The binder covered a patch of the target where helices lie beside a strand. The helices offered a cluster of hydrophobic side chains with charged residues nearby, and the strand offered backbone groups available for hydrogen bonding. The target was an antibiotic biosynthesis monooxygenase from Microbacteriaceae, or possibly one domain of it, and the binder was a 120-residue nanobody.

Target sequence: MFLTIARYTISAGNERTVLELVSELEAASREEEGCISFDAYLKTGDAQQLVLLERYESAAAFETHRASPHFERLVLGRIVPLLAARTVESFTLPEV

Starting nanobody: EVQLVESGGGVVQPGGSLRLSCAASGFTSSKDGMYWYRQAAGIERELIARIKANGDTGYVDSVKGRFTISRDNSENTMYLQMNSLRAEDTGLYYCAKFPYERYYDLGPIWGQGTLVTVSS

This is the structural model for those sequences.
Amino acid sequence: MFLTIARYTISAGNERTVLELVSELEAASREEEGCISFDAYLKTGDAQQLVLLERYESAAAFETHRASPHFERLVLGRIVPLLAARTVESFTLPEV
Amino acid sequence: EVQLVESGGGVVQPGGSLRLSCAASGFTSSKDGMYWYRQAAGIERELIARIKANGDTGYVDSVKGRFTISRDNSENTMYLQMNSLRAEDTGLYYCAKFPYERYYDLGPIWGQGTLVTVSS
């Protein structure tokens, strides 16, 4: 299993817009064959800090997600310009 | 460290042409996609063109048919050929990469921008 943690710092004044775009991203990403889960969380007490927990069957499934039309349209085209910072960390998890 | 340097901006009349270049330096993969954004005054950056590692290109409707993105992998350089320029194309043009190093997405990596001014 492949886990990714995306951390967004939302530019001030764009919080609602980014949340709406992320909701659309969640819906589209959950339809991907290799996407196990895709969930976004706000930091307690800080509406500018958003964390996305994403689980994929494999690293190849995550690369498919990054290459998808909805990733390009939503993440690269609309979300990234509204962020002050973005990081993504990825982990290969042991099988249970 | 990956660095991006844009060049080729300038002042041009409506209907004119410019060719922008984006040179990538440092450790970078030709397998990463490359992207052009532009920023008009008072507006957020907008994605206008991209080229994927497999050579696939994409454009927003406002530049489709007028702009052509290309890449020379041997020089690690991306180009944006801009034809039939309009006043609305005035702005700072940025190239971007989203490098993937093992277990990290380090993007966006931005250049400093090159200014394009379209005026009569």

Every structure and every change in binding was predicted by computation, and none was checked by measurement. Residues are numbered sequentially along each chain, not by an antibody scheme.

In the starting model, the nanobody's Y35, Y37, L47 and F98 gathered around target L76, while its F98 and P108 rested on target V80. Of the three binding loops, CDR1 to CDR3, the second supplied a salt bridge from R50 to target E72, and the third ran along the target's strand. Each step made one or two substitutions in the baseline, meaning the best design up to that point.

## Step 1: Y103→D/D105→S

In CDR3, Y103 lay against target S90 and shared a backbone hydrogen bond with it. D105 did the same with target V88 and formed salt bridges to target R66 and R86. Built from the starting baseline, the Y103→D/D105→S variant was predicted to be by far the weaker binder.

No reliable pose emerged. Serine lacks the charge to pair with the arginines, a plausible cause, although the two substitutions were not tested separately.

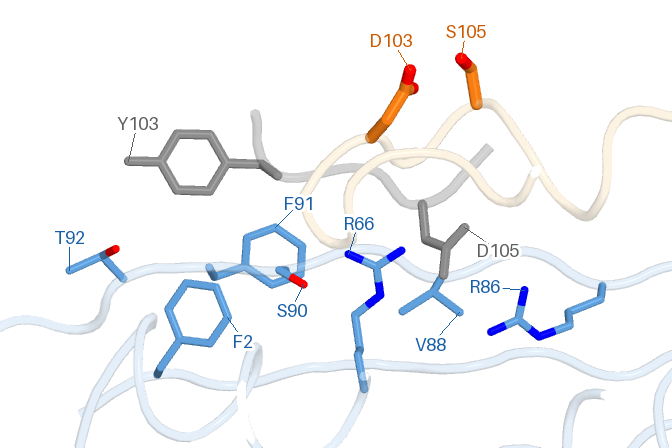
Y103→D/D105→S laid onto the earlier pose near target R66, R86, V88 and S90, with old side chains gray, new ones orange and target residues blue. Only one of the repeated predictions is pictured each time, with dashes for its possible hydrogen bonds; the text follows the consensus of the predictions, so the two can differ.

## Step 2: F98→M

F98 in CDR3 pressed against target L76 and V80, and its backbone hydrogen-bonded to target R66. Compared with the baseline, F98→M produced much looser predicted binding.

The variant could not be placed with confidence. Methionine is also hydrophobic, so the loss suggests that this spot depended on the shape and rigidity of the ring.

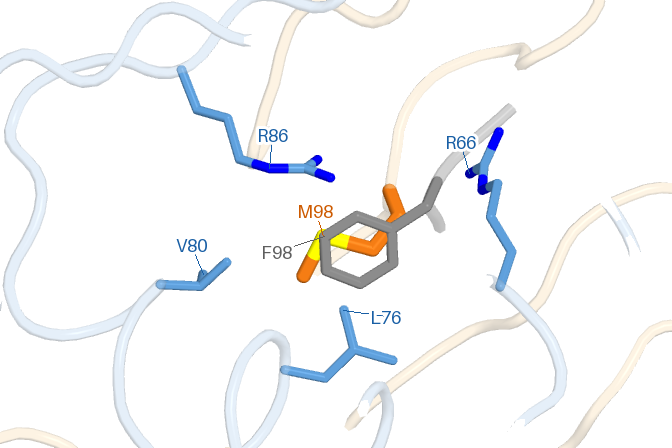
F98→M beside target R66, L76, V80 and R86.

## Step 3: K52→V/Y100→W

K52 in CDR2 hydrogen-bonded to the backbone of target A67, and Y100 in CDR3 leaned on target F62 and R66. Together, K52→V/Y100→W was predicted to disfavor binding.

The resulting pose was uncertain. Valine's side chain cannot donate lysine's hydrogen bond, and tryptophan needs more room than tyrosine, so either could have contributed.

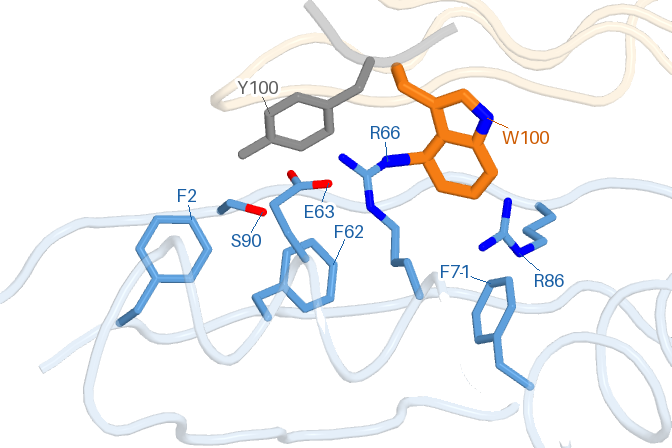
Y100→W with nearby target residues including F62, E63, R66 and F71.

## Step 4: F98→M/G107→R

F98 sat on target L76 and V80, while G107, further along CDR3, made a backbone hydrogen bond to target R86. With F98→M/G107→R swapped in, the nanobody ended up a far weaker binder in the prediction.

There was no trustworthy pose to inspect. F98→M had caused a large loss by itself, so this step said little about the arginine.

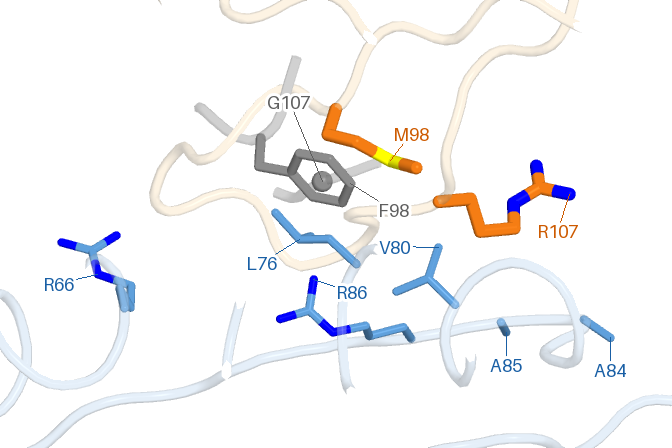
F98→M/G107→R near target L76, V80, A85 and R86.

## Step 5: L106→Y

L106 in CDR3 had no lasting contact with the target. The computed verdict on L106→Y was beneficial, and the variant became the baseline.

The tyrosine only grazed target R86. Elsewhere, binder Y104 gained packing against target T87, while the hydrogen bonds from binder K52 to target A67 and from binder F98 to target R66 disappeared. The tyrosine may have shifted how the loop lay along the strand, but the contacts did not clearly explain the gain.

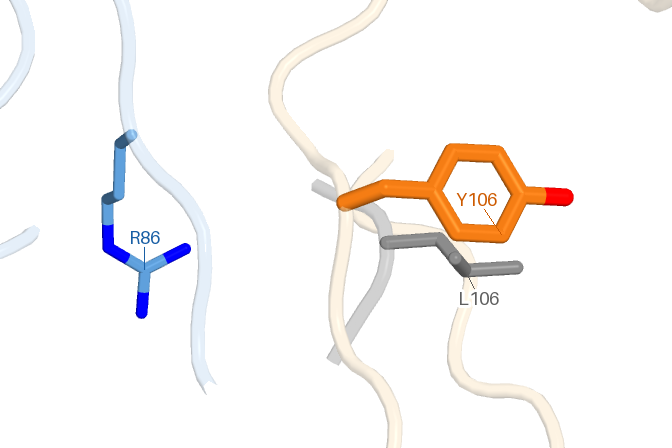
L106→Y next to target R86.

## Step 6: D105→E/G107→Y

Binder D105 still bridged target R66 and R86 and paired with target V88, whereas binder G107 now only brushed R86. The D105→E/G107→Y variant, built from the new baseline, was modelled as much the weaker binder.

No dependable pose was found. Glutamate preserves the charge, so replacing a tiny glycine with a bulky ring looked the more disruptive change, though this step alone could not separate them.

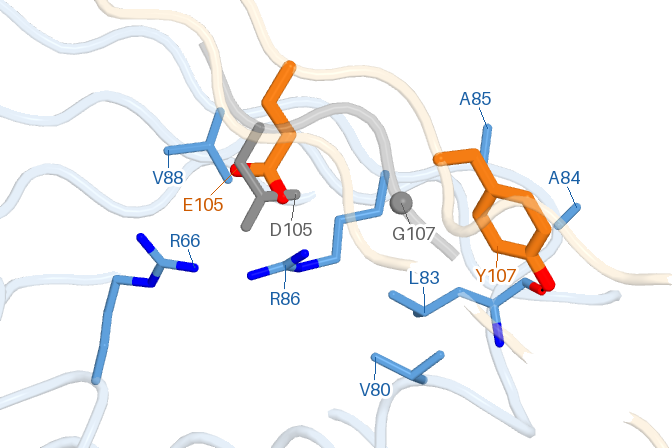
D105→E/G107→Y among target residues including R66, V80, R86 and V88.

## Step 7: P108→K

P108, near the end of CDR3, rested on target V80. Relative to the baseline, P108→K produced far looser computed binding.

The complex could not be modelled confidently. A flexible, charged lysine is probably a poor partner for valine, and losing proline may also have slackened the loop.

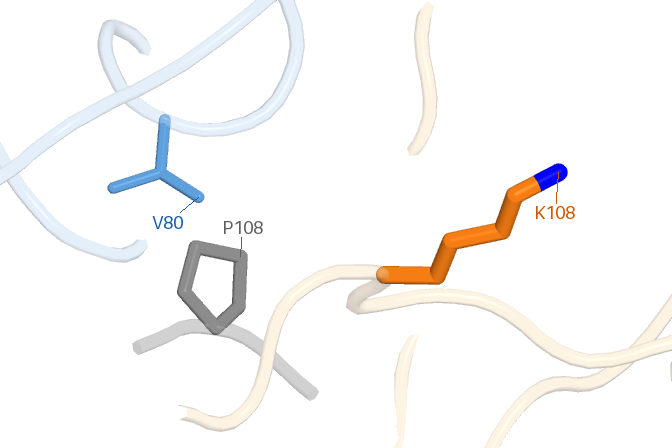
P108→K laid onto the earlier pose beside target V80.

## Step 8: D105→E

Binder D105 formed salt bridges with target R66 and R86, and met target V88 through both packing and a backbone hydrogen bond. On its own, D105→E was predicted to favor binding, and it was carried forward.

Glutamate kept the salt bridges and the backbone bond but gave up the packing. Binder G107 gained a backbone-to-backbone hydrogen bond with target R86, and binder Y100 came away from target R66. The longer side chain may have reached the arginines while letting the loop pair better with the strand. This result also pointed to G107→Y as the likely problem in step 6.

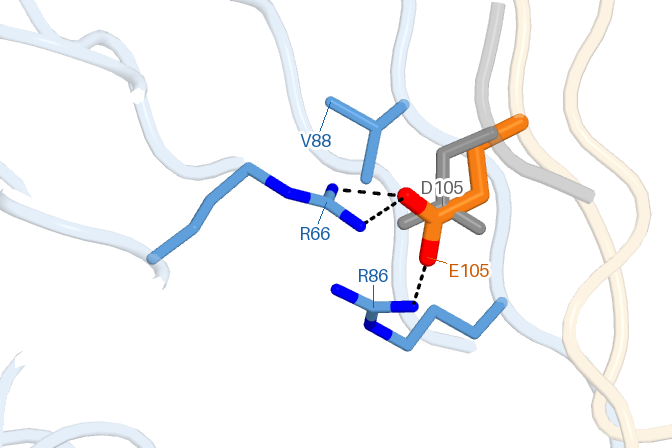
D105→E with target R66, R86 and V88.

## Step 9: K52→R/Y103→G

By now binder K52 made only glancing contact with target A67, while binder Y103 retained its packing and backbone bond with target S90. Swapping in K52→R/Y103→G gave a stronger predicted binder, and both substitutions joined the baseline.

R52 settled against A67, and G103 kept the backbone bond to S90 despite the loss of the ring. That ring was apparently dispensable, but the gain could have come from arginine's reach, glycine's flexibility or both.

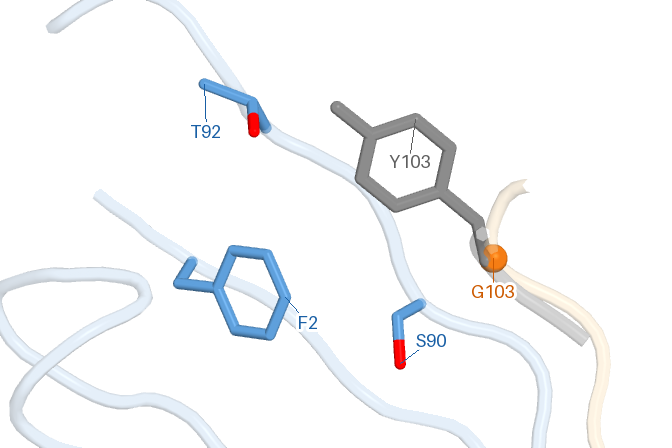
Y103→G near target F2, S90 and T92.

## Step 10: S30→I

S30 in CDR1 made no persistent contact with the target. The predicted verdict on S30→I was inconsequential, so the baseline kept serine.

Isoleucine found no steady partner either, presumably because the position lay too far from the target for a hydrophobic side chain to help.

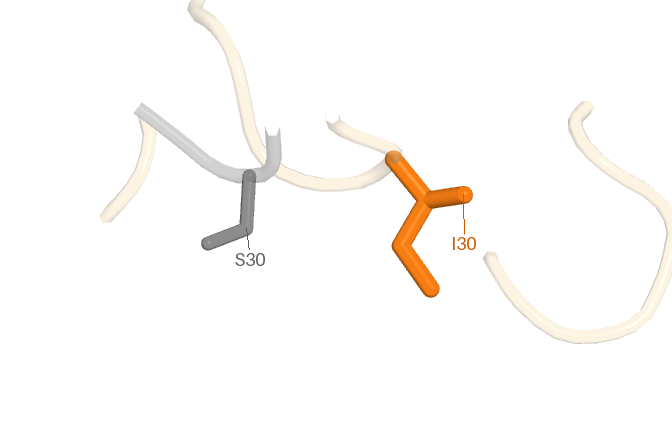
S30→I with the old binder laid onto the new pose and no target residue close enough to draw.

## Step 11: E101→Y/Y104→I

In CDR3, E101 had no regular partner, while Y104 lay across target T87 and E89. Introducing E101→Y/Y104→I left the predicted affinity about the same, and the pair was not adopted.

Y101 stayed out of steady contact, and I104 covered the same residues as the tyrosine had. Binder Y100 gained a hydrogen bond to target R66 and binder Y106 packed against target T87, but binder G103 lost its backbone bond to target S90. These changes may have cancelled out.

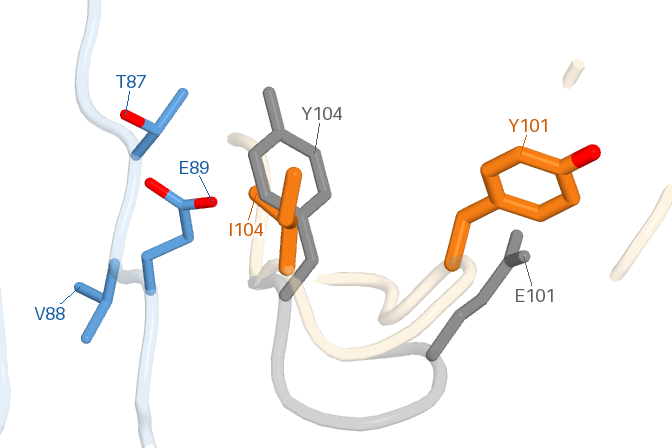
E101→Y/Y104→I with target T87, V88 and E89.

## Step 12: R52→Q

R52 in CDR2 lay against target A67. Made from the baseline, the R52→Q variant was predicted to be the weaker binder and was dropped.

Glutamine held no stable contact with the target. Being shorter and neutral, it probably lacked both the reach to A67 and any charge attraction to nearby target E72.

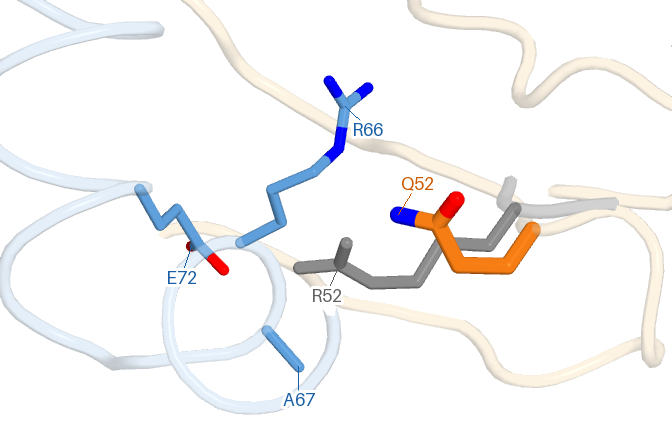
R52→Q near target R66, A67 and E72.

## Step 13: Y100→T/Y104→I

Binder Y100 no longer touched the target consistently, and binder Y104 still covered target T87 and E89. Against the baseline, Y100→T/Y104→I produced tighter predicted binding, and both substitutions were kept.

T100 made no steady contact, I104 preserved the packing on T87 and E89, and binder G103 lost its backbone bond to target S90. These contacts did not explain the improvement. The comparison with step 11 hinted at a role for threonine, perhaps in shaping the loop, but neither substitution was tried alone.

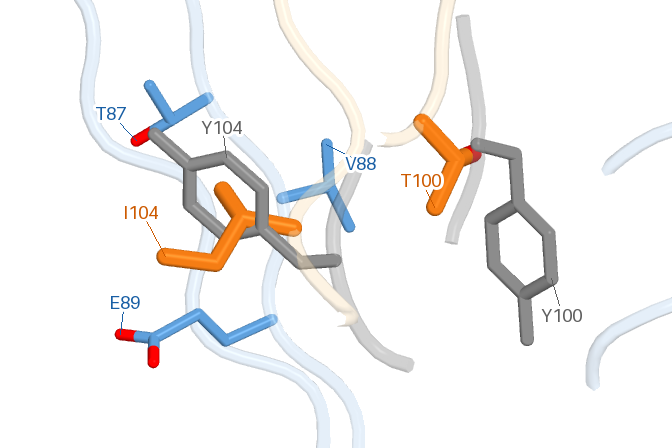
Y100→T/Y104→I with target T87, V88 and E89.

## Step 14: I104→H/Y106→Q

In CDR3, I104 sat on target T87 and E89, and Y106 skimmed target R86 and T87. I104→H/Y106→Q was computed to disfavor binding, leaving the baseline unchanged.

H104 packed against E89 and hydrogen-bonded to it but lost T87, while Q106 kept the same faint contacts. Binder G103 regained its backbone bond to target S90. The added hydrogen bonds may not have made up for the lost packing or the missing ring at 106.

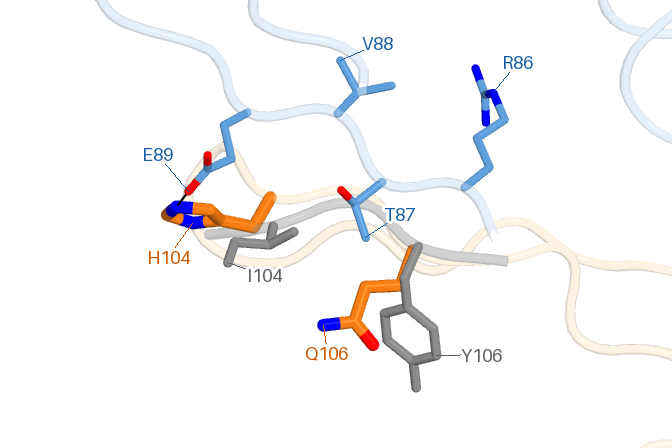
I104→H/Y106→Q along target R86, T87, V88 and E89.

## Step 15: E105→D/G107→A

Binder E105 bridged target R66 and R86 and paired with the backbone of target V88. Binder G107 paired with the backbone of R86. With E105→D/G107→A in place, the nanobody ended up a much weaker predicted binder and was set aside.

D105 kept its bonds to R66 and V88 and packed on V88, but lost the R86 salt bridge. A107 retained its backbone bond and pressed on target A85 and R86. Binder Y106 gained a backbone hydrogen bond to R86 and packing on target T87, while framework W110 lost contact with target V80. Step 8 had already favored glutamate, and alanine's methyl group may have added to the cost by displacing the loop.

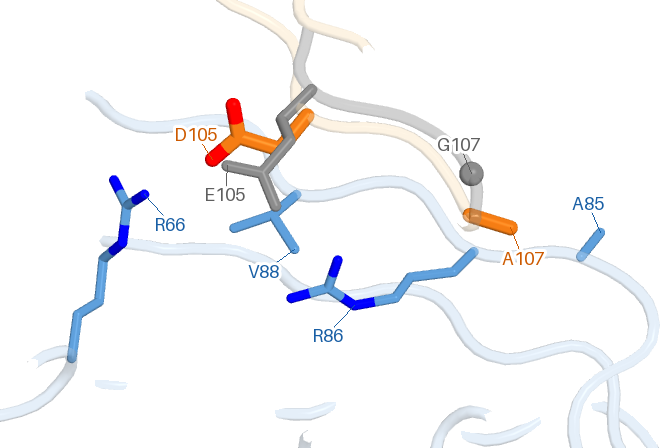
E105→D/G107→A beside target R66, A85, R86 and V88.

## Step 16: S30→D/Y106→D

Binder S30 remained clear of the interface, and binder Y106 lightly touched target R86 and T87. The computed verdict on S30→D/Y106→D was strongly detrimental, and neither was kept.

D30 found no partner, D106 made the same slight contacts, and binder I104 lost its packing on target T87. That packing had arrived with Y106 in step 5 and vanished in both variants that removed it. The tyrosine may therefore have supported the loop, although a cost from D30 could not be excluded.

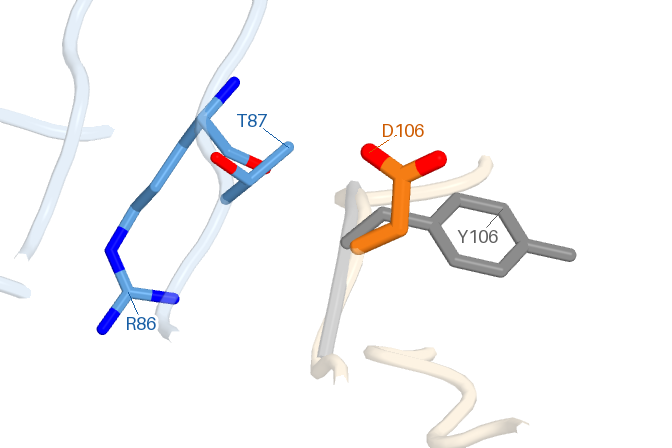
Y106→D next to target R86 and T87.

## Step 17: Y35→R

Y35 in CDR1 belonged to the group surrounding target L76. Introduced into the baseline, Y35→R gave a severely compromised predicted affinity, so tyrosine stayed.

Arginine still lay against L76. The likely trouble was chemical, since a charged group that prefers water had replaced an aromatic ring beside a hydrophobic side chain.

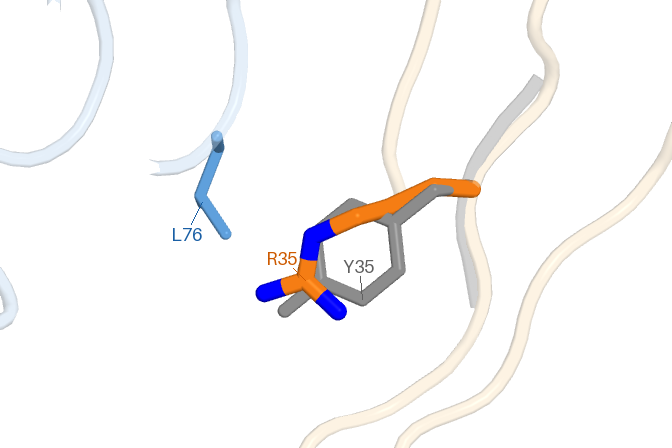
Y35→R against target L76.

## The design and its target

The best design overall came from step 13 and carried K52→R/Y100→T/Y103→G/Y104→I/D105→E/L106→Y. It was predicted to bind far better than the starting nanobody, and its interface was modelled with confidence.

Final nanobody: EVQLVESGGGVVQPGGSLRLSCAASGFTSSKDGMYWYRQAAGIERELIARIRANGDTGYVDSVKGRFTISRDNSENTMYLQMNSLRAEDTGLYYCAKFPTERGIEYGPIWGQGTLVTVSS

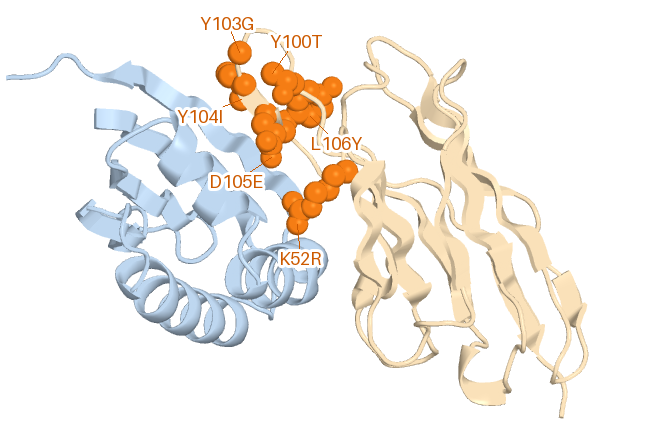
The whole final complex, with the target pale blue, the binder pale orange and side chains that differ from the start as orange spheres.

On the helices, the predictions favored aromatic and hydrophobic cover for target L76 and V80, supplied by binder Y35, Y37, L47, F98, P108 and W110. Beside that patch they favored a long, positive side chain at binder position 52, where arginine rested on target A67 and, in the final model, joined binder R50 in forming salt bridges to target E72.

Along the strand, they favored glutamate at binder position 105 to span target R66 and R86, with the backbones of E105 and G107 paired to target V88 and R86. Binder position 104 accepted isoleucine or tyrosine over target T87 and E89, and position 106 did best with tyrosine despite its slight contact. Rings at binder positions 100 and 103 were not required.

The clearest things to avoid, by these predictions, were a positive charge at binder position 35 or 108 and methionine in place of F98. Glycine was also the safest choice at binder position 107: every variant that replaced it fared far worse, although each carried a second substitution.